Side-chain preferences of a nanobody against 7,8-dihydroneopterin aldolase

This site on 7,8-dihydroneopterin aldolase from Hyphomicrobiales poses a problem of mixed chemistry. Its helices and loops present phenylalanines among acidic, basic and neutral polar residues, so a binder has to cover nonpolar surface while leaving polar groups with either water or a partner. The binder here is a nanobody (VHH) of 115 residues. All structures and binding effects described are computed, and none is measured.

Target sequence: MIVTRRTIVVRNLEISLSIGIHPHEKAAPQRFLVSVELELDTGPAGASDSIRSTVDYDAICDFIRGLQNEPHIQLQETVAQRVLEFVLSIPGVAAATVETRKPDVFDDCEYVGVTITALKS

Starting nanobody: QVQLQESGGGLVQPGGSLRLSCAASGSISSFSLMGWYRQPPGKQREWVATITSGGRTYYADSVKGRFAISRDNAKNTVYLQMNDLKPEDTAVYYCNAQRGIDSSWGQGTQVTVSS

Folding the sequences together gives this model.
């Protein structure tokens, strides 16, 4: 067996976030969803079965939850870029995609969001 | 609720070093993340470094290799050793502690790197 791709996924972590450029968004936090997909460096299959040498997704989730207590953020891109910078700093992560969603903006739209994919430099 | 107080900021020349301290009013051992953020003049706050309860450390690319985060649970203090300082490191530096939905921020300490 040859493994060609390995990913870790955090899908739609919900937070209550102070975000947006409109007056009603500045007045109160809103539901906000963050997803992260991490592409890991490929290595020999079964070379290590150690959770201590792998990605700490608890830390990723707590980093995202921490956004709730920051001063008001204007743009979804700001959130996505900050989460990308954190996750790409993790050893063993080769690339990441961050998606943000504002699900409550329009009645006839599931969400308005941003998706940014980046490689570790 | 834990209160955080930063200290150790100041004026330093390029290439110099500073050590920031973040003293907590209570135990820091229960916080899953402790970290440093900075806000440069006229810019938004940006992430600098994080240390987990298990001792793993993470750094922004702009500071990797120059800054080191550490903690002393017995003293309830987190440190940021800043070496090879550059003018772009000029900012107010904030300490953060995170435990699930509970978050604490310090008031900040000014670091100015100027010749």
């Amino acid at each position: 067996m040859i493994v060609t791709r390995r990913t870790i996924v955090v899908r739609n972590l919900e937070i209550s976030l102070s975000i947006g450029i409109h007056p009603h968004e500045k007045a109160a936090p809103q539901r906000f969803l963050v997803s992260v997909e991490l592409e890991l460096d490929t290595g020999p299959a079964g070379a290590s079965d150690s959770i201590r040498s792998t990605v700490d997704y608890d830390a990723i989730c707590d980093f995202i939850r921490g956004l709730q207590n920051e001063p008001h953020i204007q743009l979804q891109e700001t959130v996505a870029q900050r989460v990308l910078e954190f996750v790409l700093s993790i050893p063993g992560v080769a690339a990441a995609t961050v998606e943000t969603r504002k699900p409550d903006v329009f009645d006839d739209c599931e969400y308005v969001g941003v998706t940014i994919t980046a490689l570790k430099s | 609720q834990v209160q955080l107080q930063e200290s150790g900021g100041g004026l330093v020349q390029p290439g110099g070093s500073l050590r920031l301290s973040c003293a907590a009013s209570g135990s820091i051992s229960s916080f899953s993340l402790m970290g440093w953020y900075r806000q440069p003049p006229g810019k938004q706050r940006e992430w600098v470094a994080t240390i987990t309860s298990g001792g793993r450390t993470y750094y922004a690319d702009s500071v990797k290799g120059r800054f080191a985060i550490s903690r002393d649970n017995a003293k309830n203090t987190v440190y940021l050793q800043m070496n090879d300082l550059k003018p772009e490191d000029t900012a107010v530096y904030y300490c953060n502690a995170q435990r699930g939905i509970d978050s604490s921020w310090g008031q900040g300490t000014q670091v100015t790197v100027s010749s």

Numbering is sequential along each chain and follows no antibody scheme. Each trial makes one substitution in the parent sequence, meaning the best nanobody so far.

L33T, in CDR1, is worth a look because it is predicted to impair binding severely. The parent's leucine rests against target A59, D62 and F63, whereas the variant cannot be placed on the target with confidence. Threonine is shorter and more polar, and probably covers this patch poorly. L33 stays.

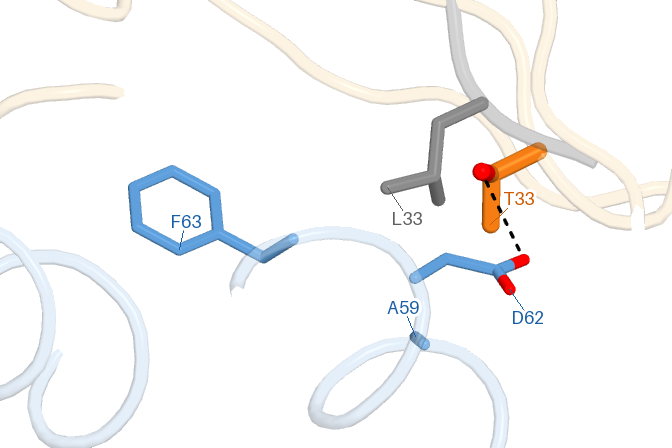
L33T with target A59, D62 and F63, showing the old side chain in gray, the new one in orange and target residues in blue. Only one of the repeated predictions is pictured each time, with dashes for its possible hydrogen bonds; the text follows the consensus of the predictions, so the two can differ.

The Y59K variant, altered in CDR2, is modelled as a worse binder than the parent sequence. Tyrosine and lysine alike only graze target S89, though elsewhere binder Q98 loses its contact with target G66. The local contacts do not explain the decline, and Y59 is kept.

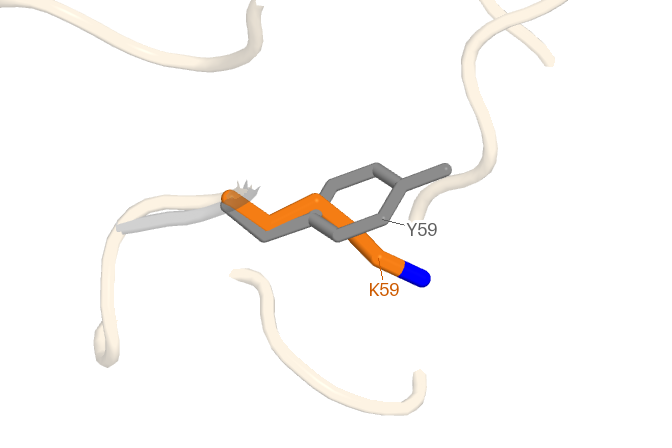
Y59K, with no target residue near enough to be drawn.

The Q98E form, changed in CDR3, is predicted to grip the target far less tightly. Glutamine lies against target D62 and G66, and with glutamate no reliable bound arrangement emerges. The two side chains are nearly the same shape, so repulsion from D62 is the likely cause. The substitution is dropped.

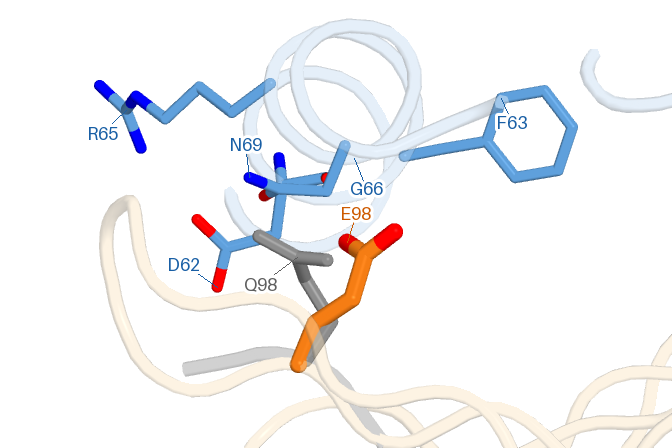
Q98E laid onto the parent's pose, with target D62, F63, R65, G66 and N69.

The Y58E variant, in CDR2, is expected to lose a great deal of affinity. Tyrosine spans target F86, S89, I90 and P91, a largely nonpolar patch, and the variant has no dependable placement. Glutamate presumably gives up the ring's broad contact while bringing a charge that is costly to bury. Y58 remains.

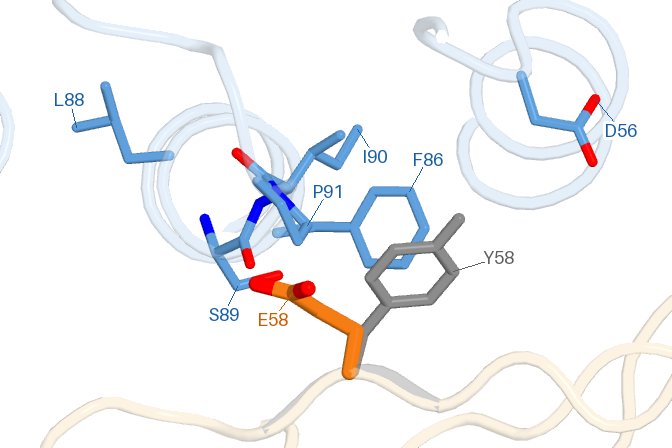
Y58E laid onto the parent's pose, with target D56, F86, L88, S89, I90 and P91.

Against the parent sequence, Y58W is predicted to leave the nanobody a much poorer binder. Tryptophan keeps an aromatic ring where tyrosine meets target F86 and its neighbours, yet the position of the binder becomes uncertain. Aromatic character alone seems insufficient, and the larger indole may not fit. Tyrosine is retained.

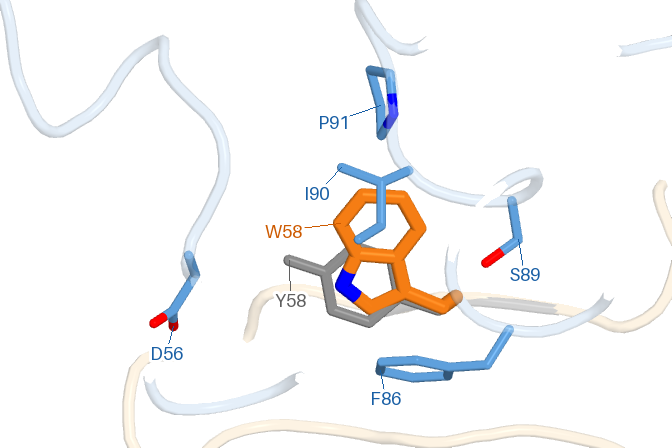
Y58W laid onto the parent's pose, with target D56, F86, S89, I90 and P91.

The I101Y variant, in CDR3, binds the target better in the prediction. Isoleucine only brushes target Q68 and N69, while tyrosine lies against R65 and Q68 and hydrogen-bonds to the backbone of target E14. The backbone of binder G100 also gains a hydrogen bond to target D62. A longer side chain with a polar tip apparently reaches partners that isoleucine cannot. I101Y enters the parent sequence.

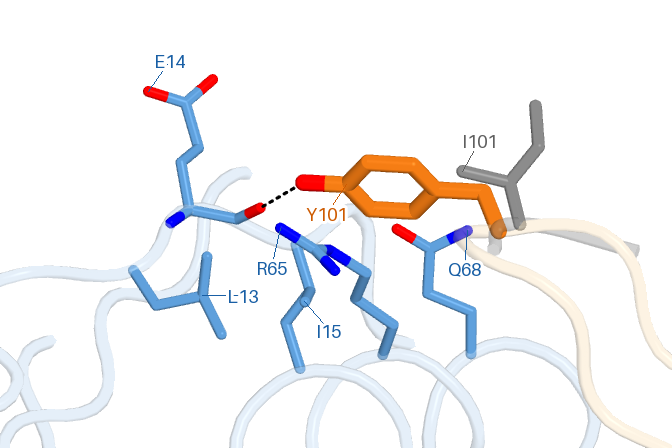
I101Y with target L13, E14, I15, R65 and Q68.

T50I, in CDR2, deserves a look because it weakens predicted binding. Threonine touches target F86, and isoleucine touches F63 as well. Hydrogen bonds appear from binder Q44 to target R82 and from binder R56 to the backbone of target T54, but binder Y58 loses its contact with target S89. The extra bulk may unsettle that tyrosine, at a cost the new contacts do not repay. T50 stays.

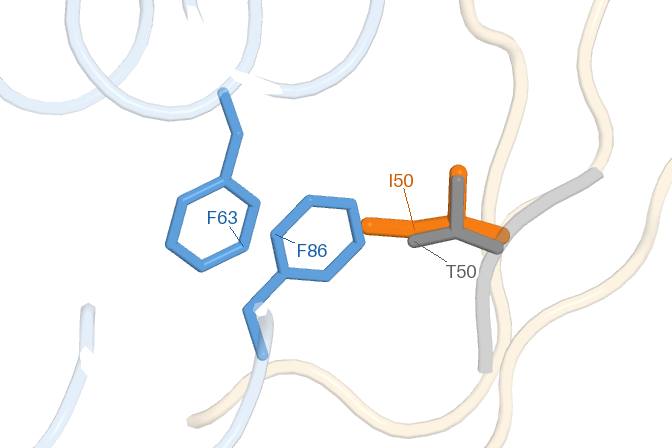
T50I with target F63 and F86.

The R56W variant, also in CDR2, is computed to be a worse binder than the parent sequence. Neither residue holds a steady contact with the target. In the framework, however, binder R45 loses its backbone hydrogen bond to target R82, and binder W47 loses contact with target S89. This suggests an indirect effect on how the nanobody sits, and arginine is kept.

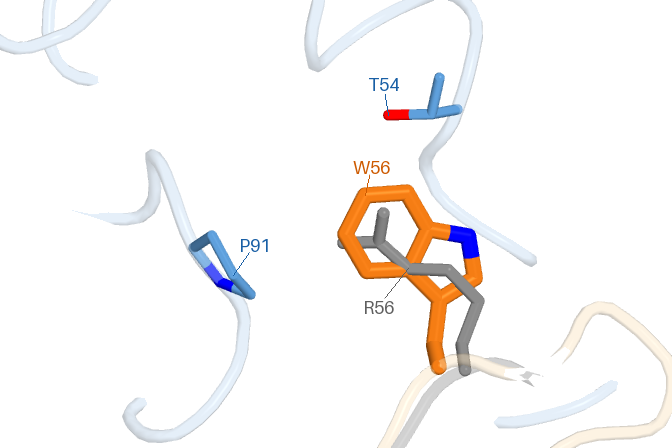
R56W with target T54 and P91.

The S103I form, changed in CDR3, is predicted to hold the target much less tightly. Serine contacts target N69, and isoleucine adds G66. Binder Q44 and Q98 gain hydrogen bonds to target R82 and the D62 backbone, respectively, while binder R45 comes off target P71 and binder Q98 comes off G66. A larger side chain may crowd this stretch and displace its neighbours. S103 remains.

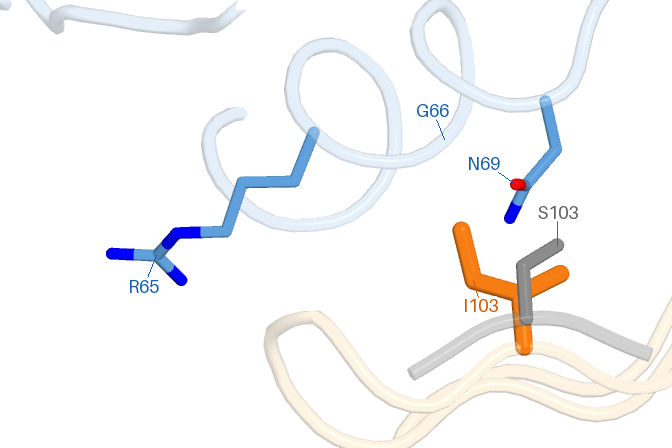
S103I with target R65, G66 and N69.

The S32K variant, in CDR1, is expected to gain affinity. Serine hydrogen-bonds to target D62, whereas lysine runs along target D58, A59 and D62 and forms a salt bridge with target D56. Binder R56 also gains a hydrogen bond to the backbone of target T54. A long, positive side chain plausibly suits this cluster of aspartates. S32K joins I101Y in the parent sequence.

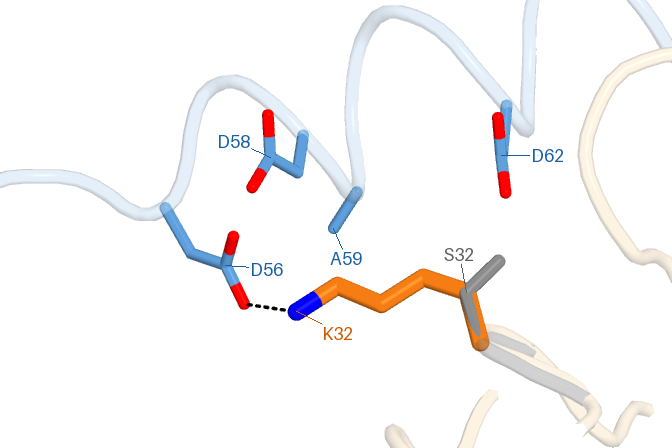
S32K with target D56, D58, A59 and D62.

Against this parent sequence, Y58F is predicted to make a far poorer binder. Of tyrosine's contacts with target F86, S89, I90 and P91, phenylalanine keeps only F86, and binder R56 loses its bond to the target T54 backbone. Taken with the glutamate and tryptophan trials, this suggests that both the ring's size and its hydroxyl matter, although no hydrogen-bond partner for the hydroxyl is evident. Y58 is retained.

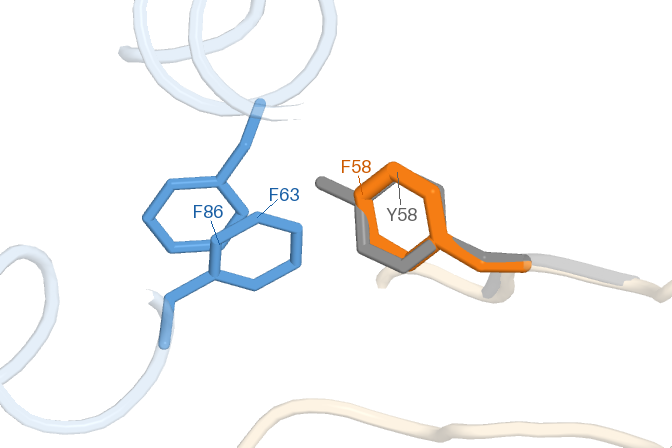
Y58F with target F63 and F86, the old binder laid onto the new pose.

The R56V variant is modelled to bind about as well as the parent sequence. Arginine at this stage hydrogen-bonds to the backbone of target I51 and T54, and valine makes no lasting contact. Those bonds seem to add little, so the earlier cost of tryptophan may reflect its bulk more than the loss of arginine. With no gain, R56 stays.

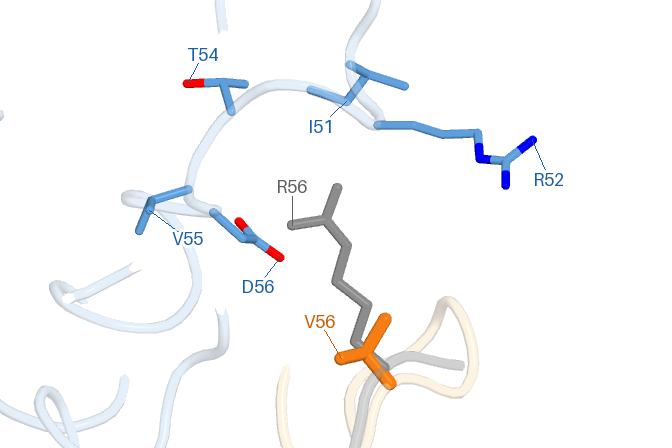
R56V with target I51, R52, T54, V55 and D56.

G100D, in CDR3, merits attention because it is predicted to impair binding. Glycine's backbone hydrogen bond to target D62 gives way to a carboxylate close to that same acid. Binder K32 also loses its salt bridge to target D56 and its contacts with target D58 and A59. Charge repulsion is the probable cause, and glycine is kept.

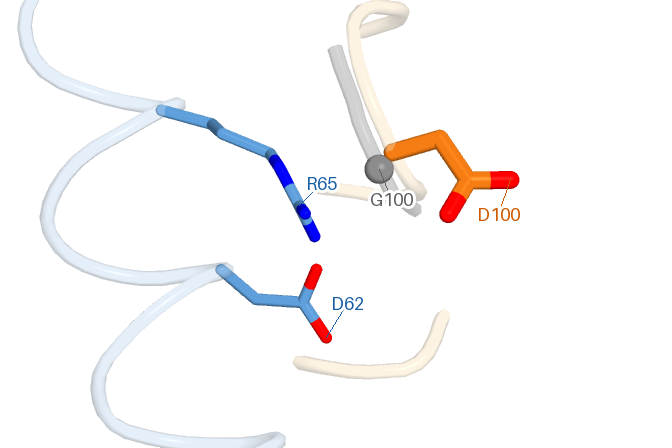
G100D with target D62 and R65.

The Q98M variant is computed to be a far worse binder than the parent sequence. Methionine keeps glutamine's contact with target G66 but trades D62 for F63. Binder W105 gains contact with target N69, while binder K32 comes away from target D58 and A59. The long nonpolar chain may favor a less suitable seating, though the contacts do not account for so large a loss. The substitution is dropped.

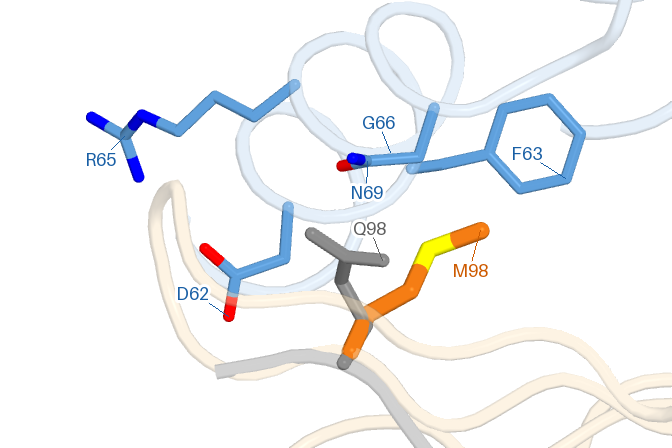
Q98M with target D62, F63, R65, G66 and N69.

The T50D form is predicted to grip the target far less tightly. Threonine sits against target F86, and the aspartate variant yields no trustworthy complex. Burying a charge beside a phenyl ring is probably expensive. Since isoleucine also fares worse, the position appears to favor a small, neutral residue, and T50 remains.

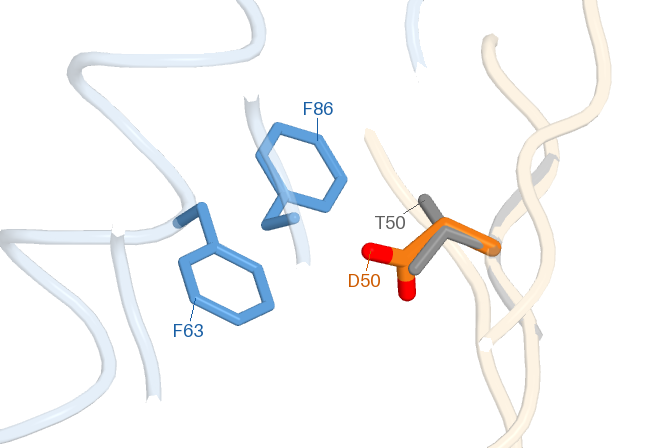
T50D laid onto the parent's pose, with target F63 and F86.

The S103R variant is expected to lose much of its affinity. Serine fits against target N69, but with arginine the binder finds no convincing position. Isoleucine and arginine differ in chemistry and are both larger than serine, which points to limited room here. Serine is kept.

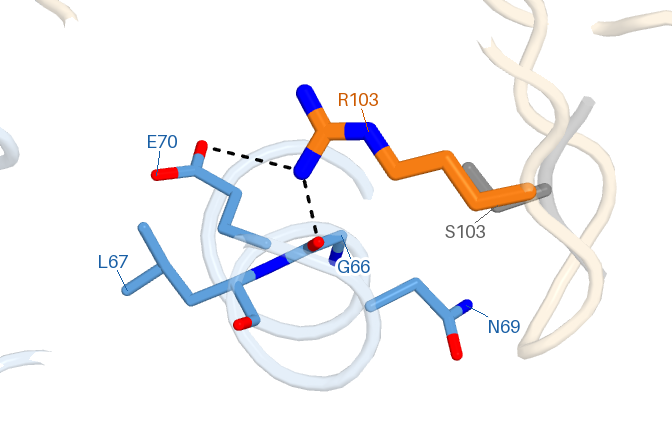
S103R with target G66, L67, N69 and E70.

Against the parent sequence, Q98V is predicted to make a better binder. Valine keeps the contact with target D62 and gives up G66. Binder N96 now hydrogen-bonds to the G66 backbone, the backbone of binder Y101 bonds to target Q68, and binder R45 meets target E70. Binder K32 loses its salt bridge to target D56 and its contacts with target D58 and A59. Unlike glutamate or methionine, a short, neutral side chain may let CDR3 settle closer. Q98V is carried forward.

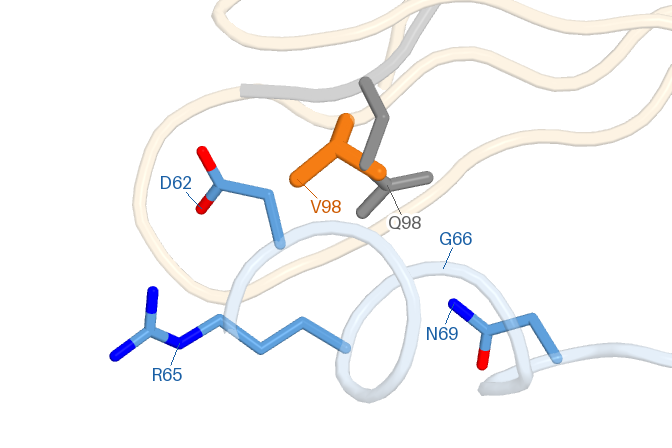
Q98V with target D62, R65, G66 and N69.

The best design overall combines S32K, Q98V and I101Y. It is predicted to bind far better than the starting nanobody, and its interface is modelled with confidence.

Final nanobody: QVQLQESGGGLVQPGGSLRLSCAASGSISSFKLMGWYRQPPGKQREWVATITSGGRTYYADSVKGRFAISRDNAKNTVYLQMNDLKPEDTAVYYCNAVRGYDSSWGQGTQVTVSS

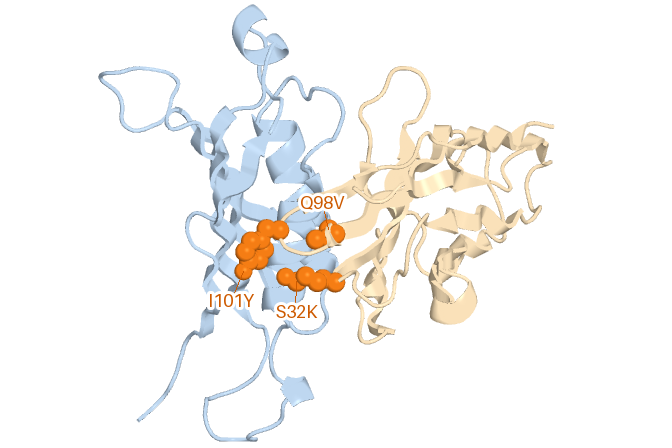
The whole final complex, with the target in pale blue, the binder in pale orange and the side chains that differ from the start as orange spheres.

The predictions favor a binder that covers target F63 and F86 with closely fitted, uncharged side chains. On the binder, that means leucine at 33, a small neutral residue such as threonine at 50, and tyrosine in particular at 58. Framework residues Y37 and W47 share this surface, while binder R45 and W105 meet the target loop from Q68 to P71, though no trial tests these four.

Near the target's aspartates, the predictions favor lysine at binder position 32, which pairs with target D62 in the final design, and a compact valine at 98. Along target R65 to N69, they favor tyrosine at binder position 101 and a small serine at 103, both of which end up in hydrogen bonds involving backbone atoms. They disfavor acidic side chains beside target D62 or F86, extra bulk at binder positions 50 and 103, a long nonpolar chain at 98, and other aromatic rings at 58. Added contacts alone are a poor guide, since several variants that gain them lose others and are predicted to bind worse.